The target is a bacterial DUF1330 domain-containing protein.

Target sequence: MNFANKVKKKGNKTMPVYMVMEARVRNQTKYTRYVEGLSSILTDYGGRYLVRGGRTIPLNEGLKPERRQPGLFIILEFPSEVSLRRCLTSNEYREIWPLCHEGAETRAFLLEGEIP

Starting antibody Fv, with each chain numbered sequentially: VH: DVQLQESGPSLVKPSQTLSLTCSVTGDSVTSGFWSWIRKFPGNRLEYMGFVNMFGDVQYNPSLKSRISITRDTSKNQYYLDLNSVTTEDTATYYCANDPYAYWGQGTLVTVSA VL: DIVLTQSPATLSVTPGNSVSLSCRASQSVRKKLHWYQQKSHESPRLLIKYASTLISGIPSRFSGSGSGTDFTLSINSVETEDFGMYFCQQSGEDYVTFGGGTKLEIK

Co-folded model of the target and the binder:
Amino acid sequence: MNFANKVKKKGNKTMPVYMVMEARVRNQTKYTRYVEGLSSILTDYGGRYLVRGGRTIPLNEGLKPERRQPGLFIILEFPSEVSLRRCLTSNEYREIWPLCHEGAETRAFLLEGEIP
Amino acid sequence: DVQLQESGPSLVKPSQTLSLTCSVTGDSVTSGFWSWIRKFPGNRLEYMGFVNMFGDVQYNPSLKSRISITRDTSKNQYYLDLNSVTTEDTATYYCANDPYAYWGQGTLVTVSA
Amino acid sequence: DIVLTQSPATLSVTPGNSVSLSCRASQSVRKKLHWYQQKSHESPRLLIKYASTLISGIPSRFSGSGSGTDFTLSINSVETEDFGMYFCQQSGEDYVTFGGGTKLEIK
Repeated sequence: MNFANKVKKKGNKTMPVYMVMEARVRNQTKYTRYVEGLSSILTDYGGRYLVRGGRTIPLNEGLKPERRQPGLFIILEFPSEVSLRRCLTSNEYREIWPLCHEGAETRAFLLEGEIP
Repeated sequence: DVQLQESGPSLVKPSQTLSLTCSVTGDSVTSGFWSWIRKFPGNRLEYMGFVNMFGDVQYNPSLKSRISITRDTSKNQYYLDLNSVTTEDTATYYCANDPYAYWGQGTLVTVSA
Repeated sequence: DIVLTQSPATLSVTPGNSVSLSCRASQSVRKKLHWYQQKSHESPRLLIKYASTLISGIPSRFSGSGSGTDFTLSINSVETEDFGMYFCQQSGEDYVTFGGGTKLEIK
């Protein structure tokens, strides 16, 4: 084994990235179709769901319930920011986007992960 | 309702850069796909490209060396720059919310010596 | 590139009669074919998406059909407000392209 193999076993590692989206659904049928359509698109870009609208449990809202209730959360993982952006600029994503836009009010963030 | 309005010069000389602005109201340019489309004399439509919610772009391959689409989220505007124009770039330019929703009224740009 | 060929280039019709406009794709776009109307001095307006889905607010006299490479826009009982240009647009593969258009004019 030479030095290059040890140092470059991965070579150019990229940070995984996460797209976190909170959604307040207005049209369940359209939103469900968006989520299902996105599932089939993700695999072409190395993406996957980590969280797919499961139950959201507040942890620190104890005795002060005045806070706005959280919406549904989706968390996507991509191997790199490049792969996420290729997914979101793909023709397939553009075609399902109206389902998201019409189906829910959303707020989304791109989060950088750590290099493993 | 989303409204889009194009603005910019109506006359550009050959070899110059054509620069247009699309002003958006009723939605944010940080949400969705924001496109430029042009209509030539003779009624042929050409899709030029878009900028999306992350500021990423995709361009028509025939224009890729000359086109730039950018945005200013604080002004809720997005822009078209088309370099090195010729008289064949004479067209009515539209901004549009992609896909299928809203179009601006269009602005005629003439490229003439 | 996927080339969309529209025919006829011009179609003259008397109000009250029905017409069909053709759009043919150079390769299959499945159902990802859309129809627009553009009247003089106006922006394009989407009529039909995905070959046959009528857009809300568009009169029911408009209908679309087809799949693969052959598509038709039909207007039953043309009204005077229907005259203008009609374009097809595909979103099947790669980047979006438009057909050359059909001009619908009064006979």

Every structure and binding outcome here came from computation rather than measurement.

## Heavy-chain G32D

Heavy-chain G32, in CDR-H1, only grazed the target's W97. Replacing it with aspartate was predicted to improve binding, and the variant became the current lead.

D32 itself made little contact with W97, but heavy-chain S31 gained a backbone hydrogen bond to it. Heavy-chain F54 also reached target M19, and heavy-chain Q58 hydrogen-bonded to the backbone of target T89. Losing a flexible glycine may have settled the binder into a better fit.

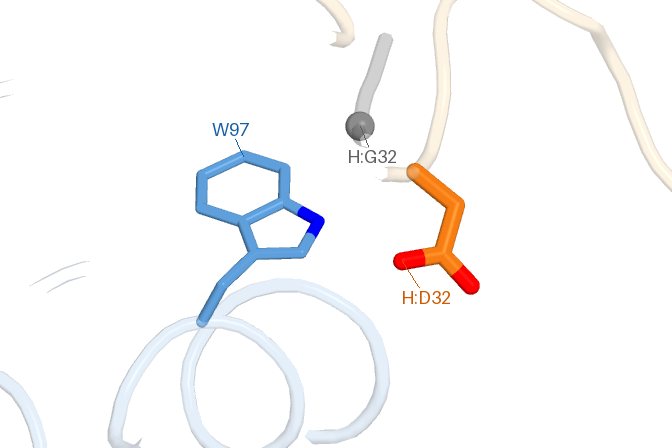
Heavy-chain G32D beside target W97, with the old residue in gray, the new one in orange and the target in blue. Each close-up shows one of several predicted models, with close polar atoms joined by dashes; a bond that most other predictions lack is treated as absent in the text.

## Heavy-chain S31R

Next door, S31 held target W97 through that backbone hydrogen bond. With arginine here, predicted binding improved, and the change was kept.

R31 retained the bond, lay against target H101, hydrogen-bonded to the backbones of H101 and A104, and formed a salt bridge with E105. Its extra reach apparently outweighed sitting near the target's similarly charged R26.

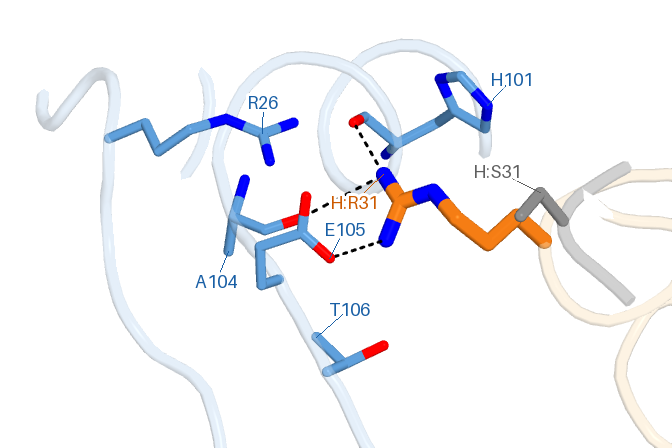
Heavy-chain S31R with target R26, H101, A104, E105 and T106.

## Heavy-chain M53P

In CDR-H2, M53 rested against target W97. Proline was predicted to improve binding and joined the current lead.

P53 touched the same tryptophan, so the contacts did not explain the gain. Proline restricts the backbone and may have steadied the loop.

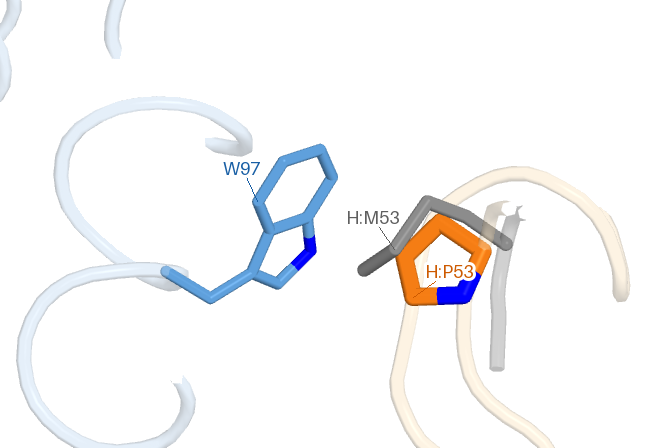
Heavy-chain M53P next to target W97.

## Light-chain D94Y

D94, in CDR-L3, made only glancing contact with target N91. Tyrosine left predicted binding about the same and was not adopted.

Y94 spread across target R86, T89 and S90, with a hydrogen bond to T89 and a backbone hydrogen bond to N91. More contacts did not automatically make a better design.

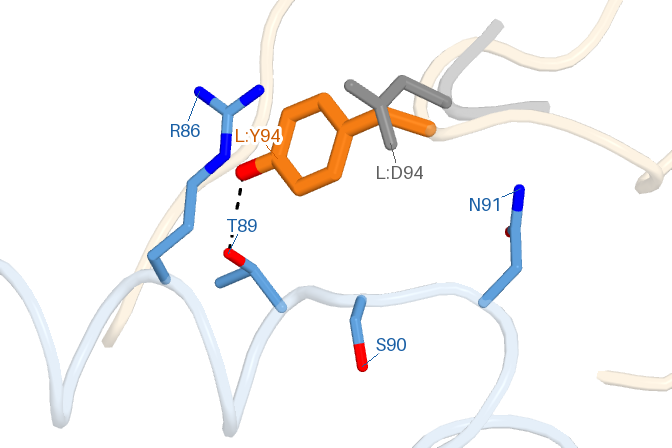
Light-chain D94Y with target R86, T89, S90 and N91.

## Heavy-chain P53S + light-chain G92Y

Heavy-chain P53 sat against target W97, while light-chain G92, in CDR-L3, brushed target N91. Changing them to serine and tyrosine sharply reduced predicted binding, and the current lead stood.

The complex could not be modelled reliably, leaving no contacts to interpret. Serine may have loosened its loop, or tyrosine may have crowded the glycine's site, but the paired changes could not be separated.

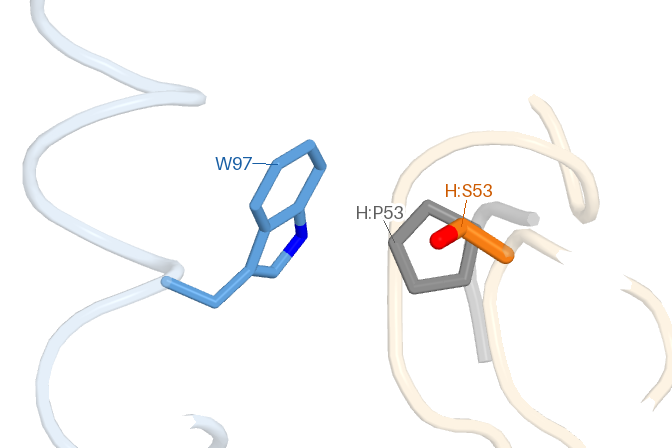
Heavy-chain P53S beside target W97.

## Heavy-chain F50W

F50, in CDR-H2, leaned on target T89 and R94. Enlarging it to tryptophan made little difference to predicted binding, so phenylalanine stayed.

W50 met the same two residues, suggesting room for a larger ring system but little to gain from it.

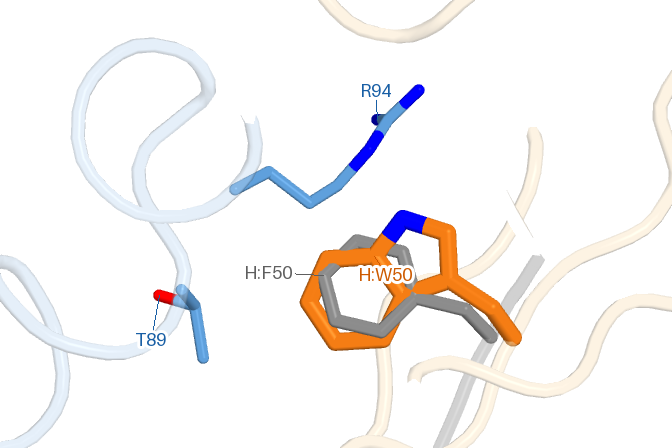
Heavy-chain F50W with target T89 and R94.

## Light-chain Y50Q

Y50, in CDR-L2, lay against target E95. Predicted binding was essentially unchanged with glutamine, and the current lead kept its tyrosine.

Q50 scarcely reached E95, which suggested that the ring's contact contributed little.

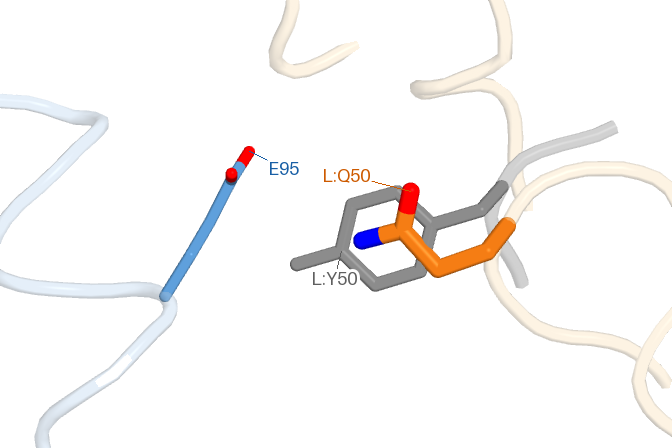
Light-chain Y50Q near target E95.

## Heavy-chain D56M + P99T

D56, in CDR-H2, touched target R85 and T89 and formed a salt bridge with R85. P99, in CDR-H3, just skimmed target P98. Together, methionine and threonine were predicted to improve binding, and both were carried forward.

M56 packed against target L84, R85 and L88, while T99 met P98, H101 and E102. Heavy-chain Y100 also gained contact with target H101, although light-chain S91 lost its hydrogen bond to target E95. Broader packing, including methionine against two leucines, probably compensated for the lost polar interactions. Neither change could be credited alone.

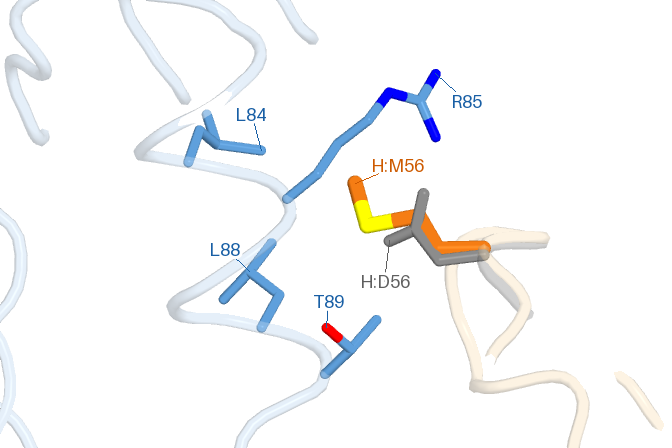
Heavy-chain D56M among target L84, R85, L88 and T89.

## Light-chain Y50A

This variant cut Y50, still resting on target E95, down to alanine. Predicted binding held roughly steady, and the change was set aside.

A50 had no consistent contact with the target. As with glutamine, the aromatic ring appeared dispensable.

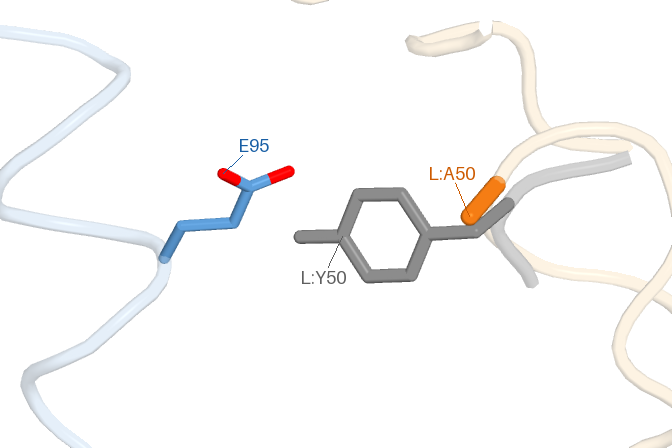
Light-chain Y50A near target E95.

## Light-chain G92I

G92 had only a faint contact with target N91. Isoleucine neither improved nor impaired predicted binding appreciably, so glycine remained.

I92 engaged N91 no more closely, and heavy-chain Q58 lost its hydrogen bond to the backbone of target T89. The site seemed to tolerate bulk without using it.

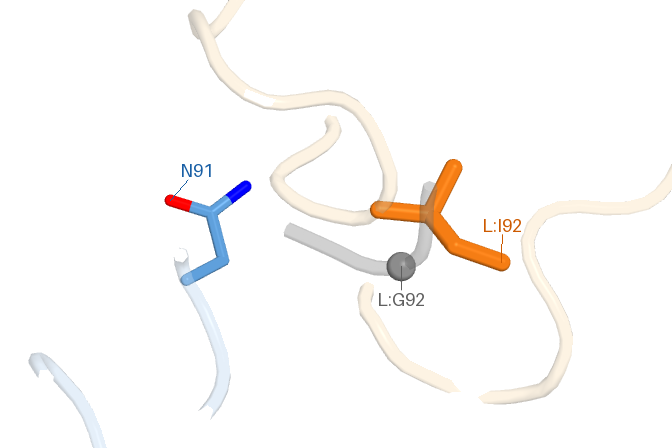
Light-chain G92I beside target N91.

## Heavy-chain F54L

F54, in CDR-H2, nestled among target M19, L88, Y93, W97 and A108. Leucine was predicted to impair binding and was dropped.

L54 only grazed M19, L88 and A108 and no longer reached the two aromatic residues. Hydrophobicity alone seemed insufficient: this pocket probably needed the size and flat face of the ring.

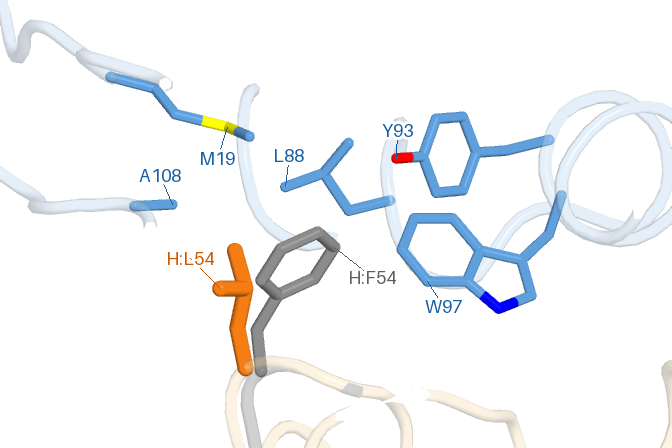
Heavy-chain F54L with target M19, L88, Y93, W97 and A108.

## Light-chain V96L

V96, in CDR-L3, lightly touched target N91 and R94. The leucine variant about matched the current lead in predicted binding and did not replace it.

L96 stayed at the margin of both residues. Heavy-chain R31 picked up a hydrogen bond to the backbone of target A104, a contact that came and went between models.

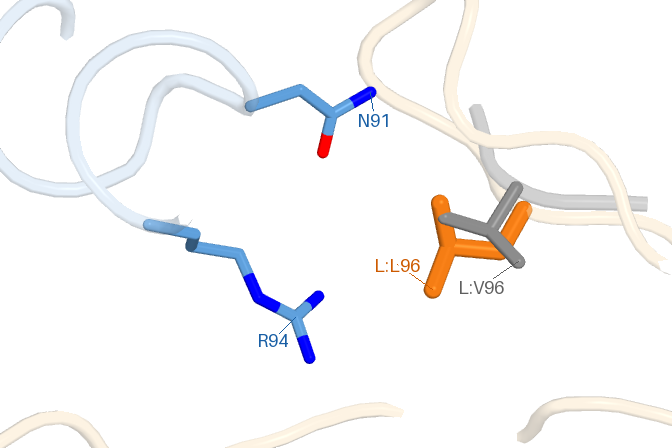
Light-chain V96L near target N91 and R94.

## Heavy-chain N52E

N52, in CDR-H2, hydrogen-bonded to the backbone of target L88. Predicted binding was reduced with glutamate, so asparagine was retained.

E52 lay against L88 without that bond. Asparagine's amide can donate a hydrogen bond to a backbone carbonyl, whereas charged glutamate cannot, which may explain the decline. Added hydrogen bonds from heavy-chain R31 to target A104 and from heavy-chain S35 to target R94 did not make up the difference.

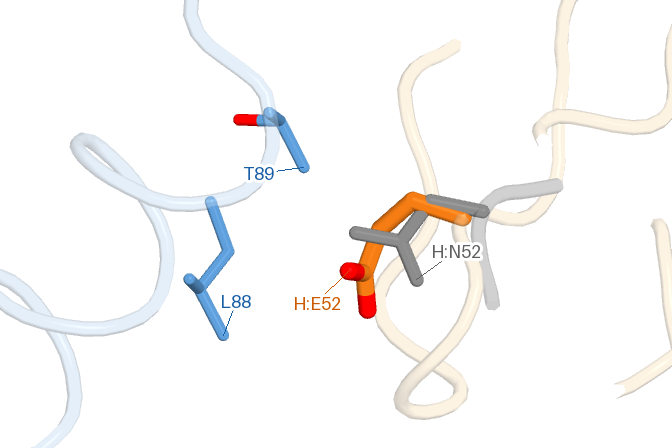
Heavy-chain N52E with target L88 and T89.

## Heavy-chain F33I + T99I

F33, in CDR-H1, contacted target Y93, R94 and W97, and T99 contacted target P98, H101 and E102. Placing isoleucine at both sites left predicted binding about level, and neither change was kept.

I33 retained R94 and W97, I99 retained only P98, and heavy-chain Y100 lost target H101. The contacts did not explain why this thinner packing carried no clear cost.

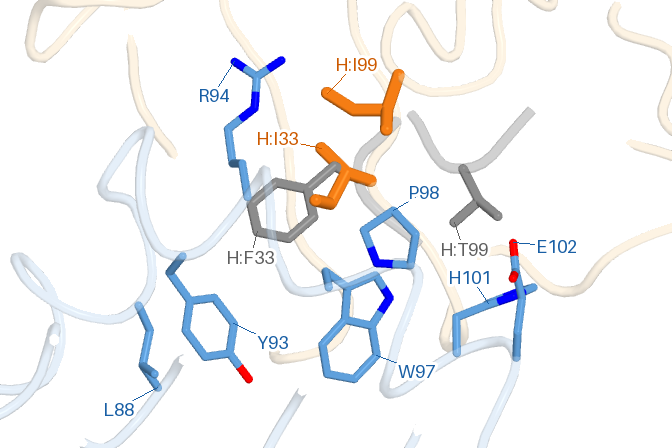
Heavy-chain F33I + T99I with target L88, Y93, R94, W97, P98, H101 and E102.

## Light-chain G92R

Here arginine replaced G92, at the fringe of target N91. There was no clear shift in predicted binding, and the current lead stayed.

Like isoleucine, R92 hardly touched N91, and the bond from heavy-chain Q58 to target T89 disappeared. Tolerance of two large residues hinted that heavy-chain P53S drove the earlier steep drop, though a problem specific to tyrosine remained possible.

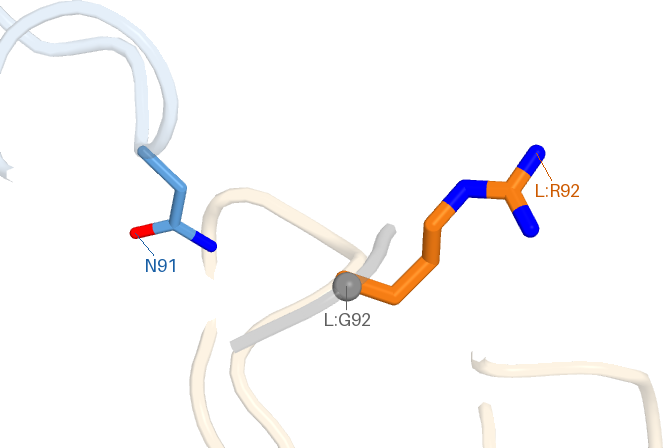
Light-chain G92R beside target N91.

## What the predictions favor

The best design carried heavy-chain S31R + G32D + M53P + D56M + P99T with the original light chain. Its interface was modelled with confidence, and predicted binding was greatly improved over the start.

Final sequence: VH: DVQLQESGPSLVKPSQTLSLTCSVTGDSVTRDFWSWIRKFPGNRLEYMGFVNPFGMVQYNPSLKSRISITRDTSKNQYYLDLNSVTTEDTATYYCANDTYAYWGQGTLVTVSA VL: DIVLTQSPATLSVTPGNSVSLSCRASQSVRKKLHWYQQKSHESPRLLIKYASTLISGIPSRFSGSGSGTDFTLSINSVETEDFGMYFCQQSGEDYVTFGGGTKLEIK

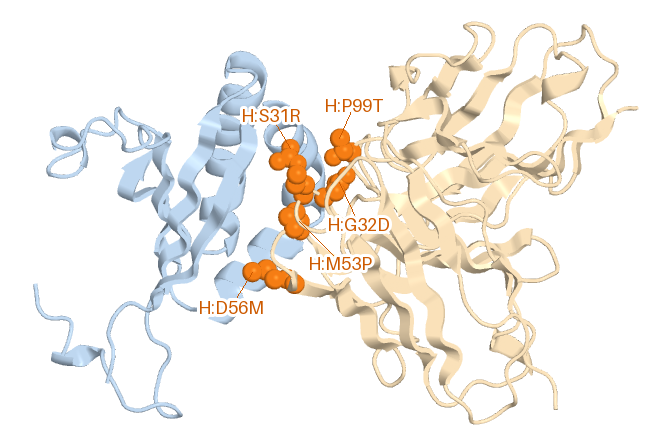
The final complex, with the target in pale blue, the binder in pale orange and the changed side chains as orange spheres.

The predictions favored heavy-chain coverage of the target's hydrophobic patch around L88, Y93 and W97. That meant an aromatic ring at heavy-chain 54, proline at 53 and a hydrogen-bond donor such as asparagine at 52. Near target H101, they favored a long arginine at heavy-chain 31 and aspartate over glycine at 32. Methionine at heavy-chain 56 and threonine at 99 were favored as a pair.

Salt bridges from heavy-chain D98 to target R94 and from light-chain K32 to target E95 were present at both start and finish, but their importance was untested. Single changes at light-chain 50, 92, 94 and 96 offered no predicted gain. The changes to avoid, by these predictions, were shrinking heavy-chain F54 to leucine, putting glutamate at heavy-chain 52, and combining heavy-chain P53S with light-chain G92Y.